Minibinder mutants against a thioredoxin domain-containing protein from Alphaproteobacteria

Target sequence: MRRRAFIGLLAAALPLAAARAADQVWHDVDVTGTSPSLDFVMQGTPFGQTRTQFDYRGFVTMMYLGYTFCPDVCPLTMQNVAAALAKTGKAAKHIRFLFVTVDPNRDTIPVLKAYVAGFGPEFVGLRGTPDQLAALAKRFHLAYSVSPSSDPAKYEVTHSSAIYVFDRVGNARLLVPSMASQKPDIDGLAADLVRLTTERPEGWFGWLRSLV

Starting binder, the first reference: SLDDFSPDQREVLRRVAAAAAGPDGRRLLLQILIVAARLGLLSPRQKRRLRDALSPEDYREYRERVAPSDDPDPRGDFEAAGDVLIDLYAAVRQ

Predicted starting complex, target first:
Amino acid sequence: MRRRAFIGLLAAALPLAAARAADQVWHDVDVTGTSPSLDFVMQGTPFGQTRTQFDYRGFVTMMYLGYTFCPDVCPLTMQNVAAALAKTGKAAKHIRFLFVTVDPNRDTIPVLKAYVAGFGPEFVGLRGTPDQLAALAKRFHLAYSVSPSSDPAKYEVTHSSAIYVFDRVGNARLLVPSMASQKPDIDGLAADLVRLTTERPEGWFGWLRSLV
Amino acid sequence: SLDDFSPDQREVLRRVAAAAAGPDGRRLLLQILIVAARLGLLSPRQKRRLRDALSPEDYREYRERVAPSDDPDPRGDFEAAGDVLIDLYAAVRQ
């Protein structure tokens, strides 16, 4: 009798779990629980001040590896993300986009400042040492490489087009497909960003514990 | 009161209070309160208390880092914690 009641309770719980899964349908790729939290130490625009993941707690935070000399993919990506942010309305005040340069040699803080300012106030340039950049890229399985050139100012850089999205307590939630494609899902990204900004924080003592 | 908190929550707040007594305690508490405000955890009453308690320098940083019309959605389980944190800031600021 009681074991059949326990089986019945388990069966009832399955529909509830399915309902929660349906409420969590995302336009971007859900990576919750499979990707590490945001963690870095770098210099940030506009003044080269030291920045870490703690400066972005409370924001829905996007992270993208690029460089300012990128001819097409980065500016198209940034433009389409800016278009998505424009569709978020007042939620944009709770969203930040971290443009992490993979080319710190050419992308100084003043260069990054000028570059990100063209896309909107949500955009922040980040510049690290080679070791800091390598640590971040390794943490998120993001690839980049430098193609040698006889002219030190004209080398080429290859990088991932992926965008990670972190919730307001710093957990990795979404992986955004290339925003430089022919038909980027700008509306889907905007909807997902708004949804993340409206999530009530769970485990708020968890982030407080991490600070002490 | 501390009776409103679970044992884990009391331990976290005790560690915050101990860290707040340290040399960077005012900065730590300001960071915590900025994040709490960004998350909408502070009620309108608590935001007024905090604004009144902040030094002019800390108020400038708070204004720069907290969006003006953050929608308050205070949680009952954070309301007592928010008051403890504001009290700790006020005590440390002296």
């Amino acid at each position: 009798m009681r074991r059949r009641a326990f089986i019945g309770l388990l069966a009832a719980a399955l529909p509830l779990a399915a309902a929660r899964a349906a409420d969590q349908v995302w336009h971007d790729v859900d990576v919750t629980g499979t990707s590490p939290s945001l963690d870095f130490v770098m210099q940030g625009t506009p003044f080269g001040q030291t920045r870490t993941q703690f400066d972005y707690r409370g924001f829905v935070t996007m992270m993208y590896l690029g460089y300012t000399f990128c001819p097409d993919v980065c500016p198209l990506t940034m433009q389409n993300v800016a278009a998505a942010l424009a569709k978020t309305g007042k939620a944009a005040k709770h969203i930040r986009f971290l443009f992490v340069t993979v080319d710190p040699n050419r992308d100084t803080i003043p260069v990054l400042k000028a570059y990100v300012a063209g896309f909107g106030p949500e955009f922040v340039g980040l510049r690290g040492t080679p070791d800091q950049l390598a640590a971040l890229a390794k943490r998120f399985h993001l690839a980049y490489s430098v193609s040698p050139s006889s002219d030190p100012a004209k080398y080429e850089v290859t990088h991932s087009s992926a965008i990670y999205v972190f919730d307001r307590v710093g957990n990795a939630r979404l992986l955004v497909p290339s925003m430089a494609s022919q038909k980027p899902d700008i509306d889907g990204l905007a909807a997902d960003l708004v949804r993340l900004t409206t999530e009530r924080p769970e485990g708020w003592f968890g982030w407080l514990r991490s600070l002490v | 009161s501390l009776d409103d908190f679970s044992p884990d929550q009391r331990e976290v707040l005790r560690r915050v209070a101990a860290a707040a007594a340290g040399p960077d305690g005012r900065r730590l508490l300001l960071q915590i309160l900025i994040v709490a405000a960004r998350l909408g955890l502070l009620s309108p009453r608590q935001k007024r208390r905090l604004r009144d308690a902040l030094s002019p320098e800390d108020y400038r940083e708070y204004r720069e880092r907290v969006a003006p019309s953050d929608d308050p959605d205070p949680r009952g389980d954070f309301e007592a914690a928010g008051d403890v944190l504001i009290d700790l800031y006020a005590a440390v600021r002296q």

All structures and effects described here are computed, not measured, and real binding may differ.

1. The binder changes F to S at position 5 and R to L at 38. Its loop residue F5 rests on target F205, while R38 in helix 2 hydrogen-bonds to the backbone of target D55 and R57. Predicted binding is greatly reduced, and no reliable complex emerges. Losing the aromatic contact, the hydrogen bonds or both could be responsible.

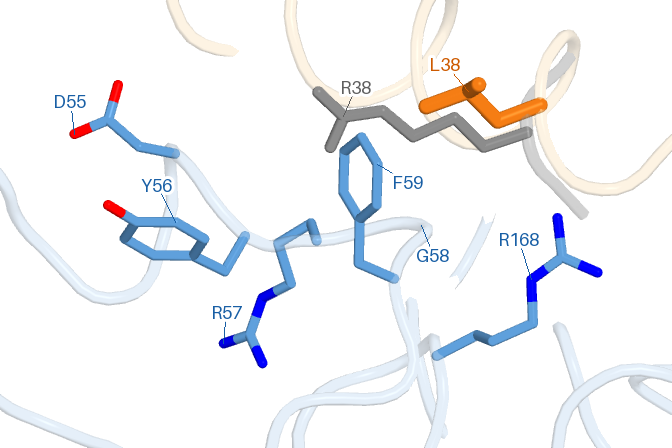
R to L at position 38 near target D55, R57 and F59, with the old side chain gray, the new one orange and target residues blue. Dashes in these pictures mark polar contacts in a single prediction; the text goes by what most predictions agree on, which may be fewer bonds.

2. The mutations are V to A at position 35, D to E at 73 and F to Q at 78. Binder V35 (helix 2) touches target R57 and W207, F78 (helix 5) touches target W204, and D73 has no lasting contact. The modelled interaction gets stronger, so this mutant becomes the reference. A35 keeps its partners, while the backbones of binder Q78 and L41 now hydrogen-bond to target W204. Reduced bulk may let this tryptophan settle more snugly.

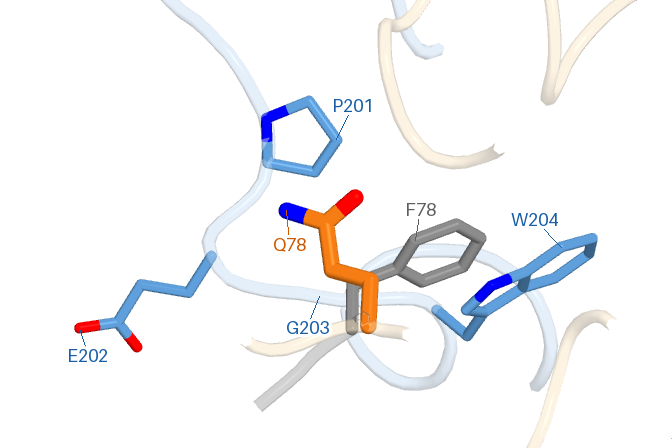
F to Q at position 78, beside target G203 and W204.

3. This mutant has V to L at position 16, A to L at 35 and D to R at 77. Binder V16 (helix 1) meets target V212, A35 meets target R57 and W207, and D77 has no stable partner. It is a far poorer predicted binder, without a dependable placement. Either leucine may crowd the interface.

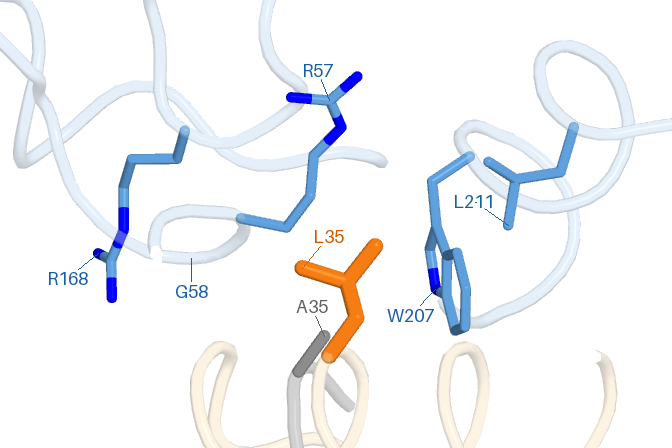
A to L at position 35, near target R57 and W207.

4. F to Q at position 5 accompanies V to A at 12. Both original residues touch target F205, and V12 in helix 1 also reaches target L208 and R209. The pair is expected to reduce affinity. Q5 loses contact, A12 retains only L208, and binder L13 and A81 leave F205, suggesting that this ring needs its hydrophobic cover.

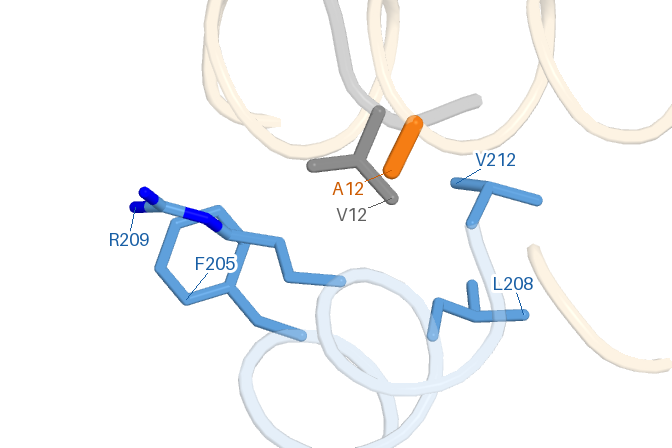
V to A at position 12, facing target F205, L208 and R209.

5. The binder takes R to F at position 15, D to N at 70, R to N at 75 and G to F at 82. R15 in helix 1 hydrogen-bonds to the backbone of target V212, and loop residue R75 to that of target P201. D70 and G82 only graze target K93 and W204, respectively. The modelled interaction gets much weaker, leaving no trustworthy structure. Lost hydrogen bonds or a crowded ring at 82 are possible causes.

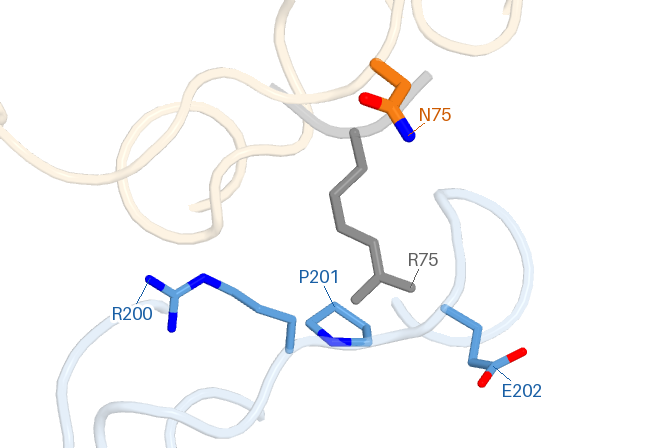
R to N at position 75, near target R200 and P201.

6. Helix 2 receives A to Y at position 35, R to Q at 38 and L to Y at 39. A35 touches target R57 and W207, R38 bonds to the target backbone, and L39 sits among target G58, R168, P201 and W207. Predicted binding is sharply reduced, and the binder finds no convincing position. The tyrosines may be too bulky, and glutamine cannot reproduce arginine's reach or charge.

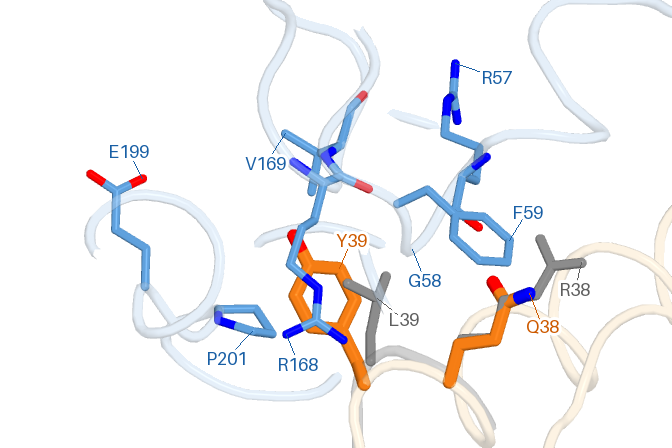
L to Y at position 39 and R to Q at 38, near target R57, G58 and R168.

7. R to I at position 15 is paired with Q to E at 31. Binder R15 touches and hydrogen-bonds to target V212, while Q31 in helix 2 lies against target F54. This is expected to enhance affinity greatly, and the mutant is the new reference. I15 and E31 keep those partners, binder L28 joins F54, and the backbone of binder I32 bonds to target W207. Isoleucine plausibly suits the nonpolar V212 despite the lost hydrogen bond. Any benefit from E31 is harder to explain, since it lies near the similarly charged target D55.

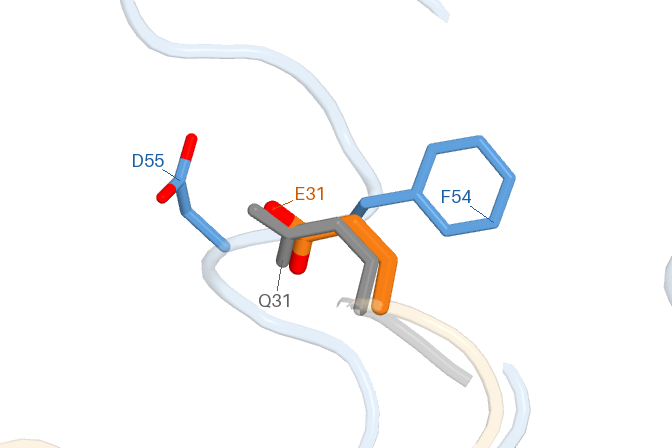
Q to E at position 31, beside target F54 and D55.

8. The mutations are I to F at position 32 and R to E at 38. Binder I32 touches target L211 and bonds through its backbone to target W207, while R38 donates hydrogen bonds to the target backbone. The result is a much poorer predicted binder with no credible complex. Glutamate cannot donate those bonds and may repel target D55, although the larger F32 could also interfere.

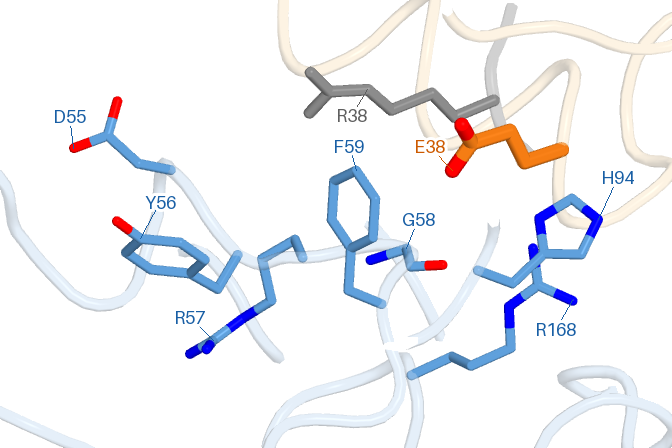
R to E at position 38, near target D55, R57 and F59.

9. This mutant combines A to Y at position 35, L to M at 41 and L to I at 85. A35 touches target R57 and W207, loop residue L41 lies against target G203, W204 and W207, and L85 in helix 5 meets W204. The modelled interaction weakens substantially. M41 and I85 keep their partners and Y35 adds target G58, R168 and V169, but binder L28 and E31 lose target F54. The tyrosine may shift helix 2, consistent with the other enlargements at 35.

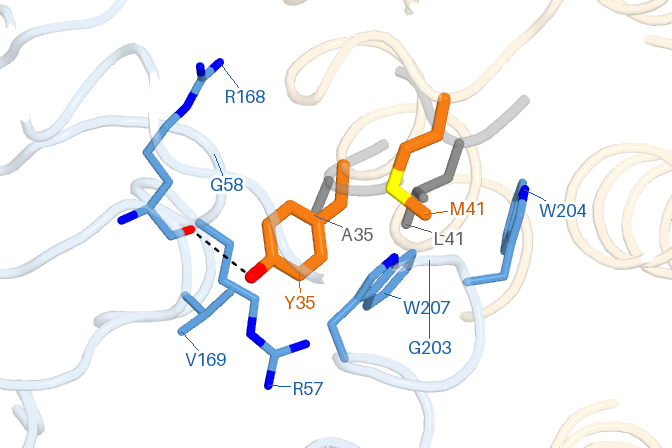
L to M at position 41 and A to Y at 35, near target R57, W204 and W207.

10. The changes are I to E at position 15, E to Q at 31, Q to N at 78 and A to S at 80. I15 touches target V212, E31 touches target F54, Q78 bonds through its backbone to target W204, and A80 has no regular partner. Predicted binding is reduced. Q31 gains a hydrogen bond to target D55, but N78 loses the W204 bond and E15 puts a charge against V212. These costs may outweigh the gain.

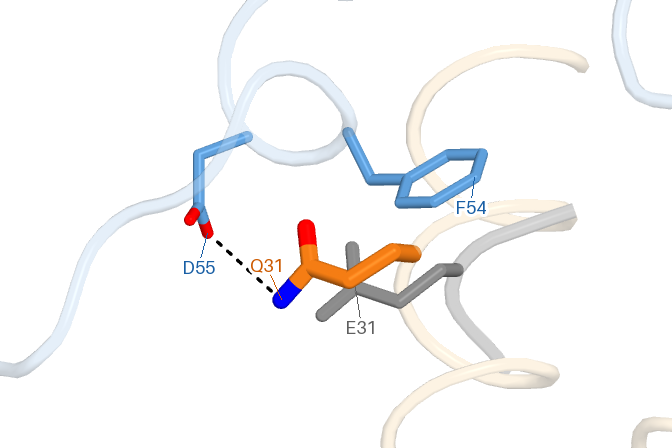
E to Q at position 31, next to target F54 and D55.

11. The binder takes D to N at position 8, E to R at 31 and A to I at 81. D8 in helix 1 forms a salt bridge with target R209, E31 touches target F54, and A81 in helix 5 meets target W204 and F205. A large reduction in affinity is expected. R31 and I81 keep those partners, but neutral N8 loses the bridge and binder I32 loses its bond to target W207. The missing charge or crowding by I81 may be responsible.

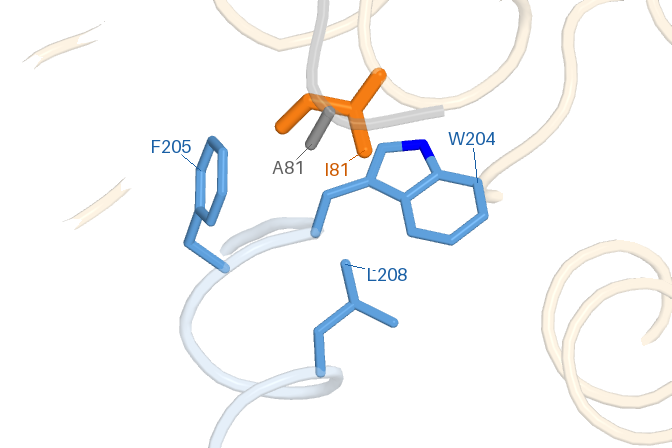
A to I at position 81, facing target W204 and F205.

12. Q to E at position 9 comes with E to Q at 31 and Q to S at 78. Q9 in helix 1 touches target F205, E31 touches target F54, and Q78 contacts target G203 and W204. This mutant is a poorer predicted binder. E9 stays on F205 and S78 keeps the backbone bond to W204, but G203 slips from its reach and Q31 only brushes F54. Looser packing is a plausible cause.

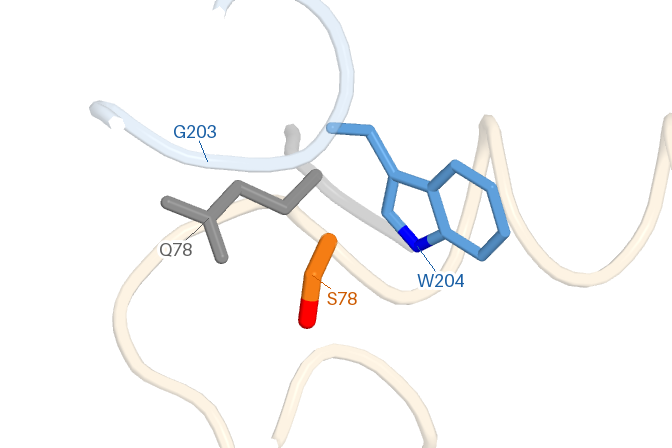
Q to S at position 78, beside target G203 and W204.

13. The mutations are D to E at position 8, Q to E at 9, A to V at 53 and V to A at 66. D8 pairs with target R209 and Q9 touches target F205, while A53 and V66 have no persistent contact. Predicted binding is improved, and all four pass into the reference. E8 and E9 keep their partners, binder V12 gains target V212, and R38 adds a bond to the backbone of target F54. The longer E8 may allow a better fit while preserving the salt bridge. Since E9 also appears in mutant 12, it is no guarantee of improvement.

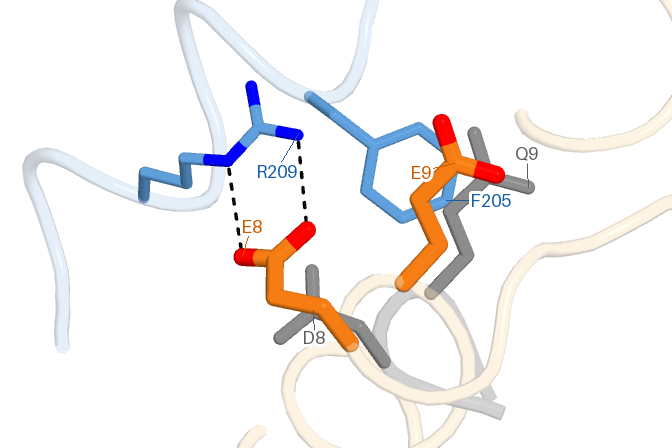
Q to E at position 9 and D to E at 8, near target F205 and R209.

14. E to G at position 31 is combined with D to L at 71. E31 touches target F54, and loop residue D71 forms salt bridges with target R168 and R200. The modelled interaction gets weaker. G31 loses contact, L71 merely rests against target T198 and R200, and binder D70 loses its bridge to target K93. Lost charge pairing probably matters, and glycine may also loosen helix 2.

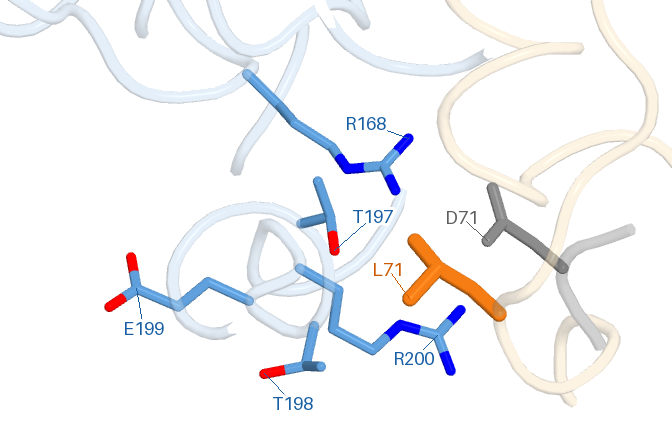
D to L at position 71, near target R168, T198 and R200.

15. This mutant has E to F at position 9, V to Y at 12, L to D at 41 and P to E at 72. E9 and V12 touch target F205, L41 lies against target W204 and W207, and P72 skims target R200. It is expected to reduce affinity markedly. The binder shifts: F9 and Y12 move to W204, D41 pairs with R200, and binder F5 and L13 leave F205. Large rings and a charge at 41 seem to disrupt the hydrophobic fit.

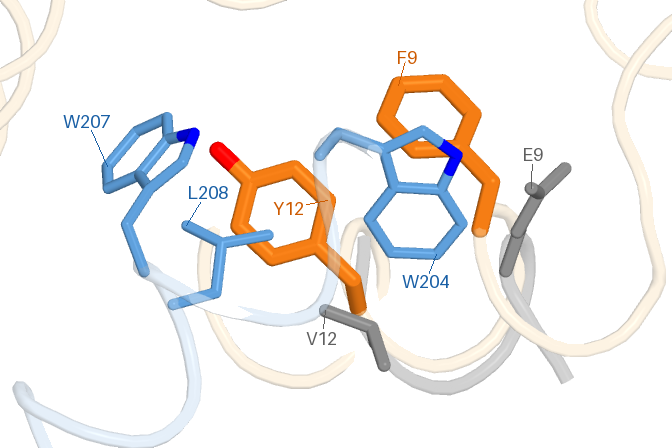
V to Y at position 12 and E to F at 9 near target W204, W207 and L208, with the old binder laid onto the new pose.

16. V to M at position 12 is paired with R to K at 38. V12 touches target F205, L208 and V212, and R38 bonds to the backbone of target F54, D55 and R57. Predicted binding is much reduced. M12 trades V212 for target R209, while K38 loses the F54 and D55 bonds and the contact with target G58 and F59. Positive charge alone seems insufficient at 38, although M12 may share the blame.

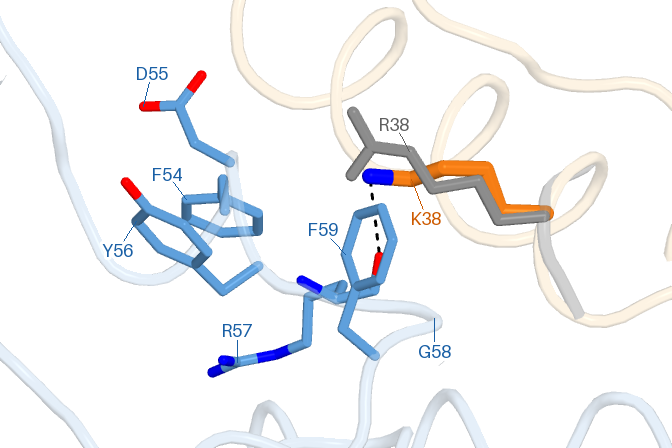
R to K at position 38, near target F54, D55 and R57.

The best design is mutant 13, which includes the mutations of mutants 2 and 7 and is a far better predicted binder than the starting design.

Final sequence: SLDDFSPEEREVLRIVAAAAAGPDGRRLLLEILIAAARLGLLSPRQKRRLRDVLSPEDYREYRERAAPSDDPEPRGDQEAAGDVLIDLYAAVRQ

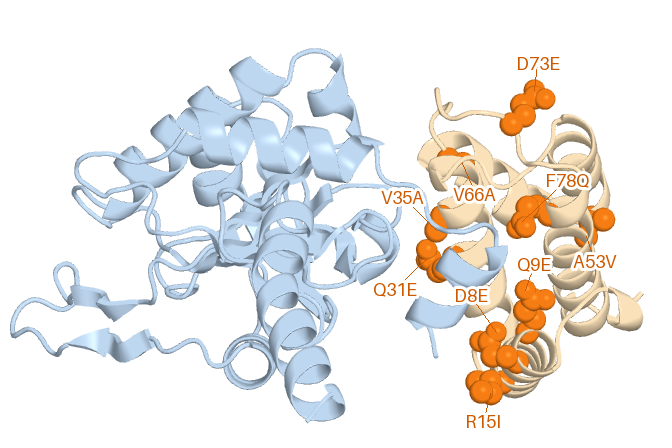
The final complex, with the target pale blue, the binder pale orange and side chains that differ from the start as orange spheres.

The predictions favor a close hydrophobic fit around target W204, F205, W207, L208 and V212. The binder supplies this with aromatic F5, compact V12, A35 and A81, and aliphatic L13, I15, I32, L39, L41 and L85. They also favor arginine at binder position 38, whose broad guanidinium group can bond along the backbone of target F54, D55 and R57.

Around this core, the preferred designs have acids at binder position 8 for target R209, at 70 for target K93 and at 71 for target R168 and R200. They also keep glutamate at 31, against target F54, and glutamine at 78.

The predictions disfavor replacing R38, even with lysine, enlarging binder positions 12, 35 or 81, stripping the cover from target F205, and removing the paired acids. Every mutant carries several mutations, so each preference for a single position remains an inference.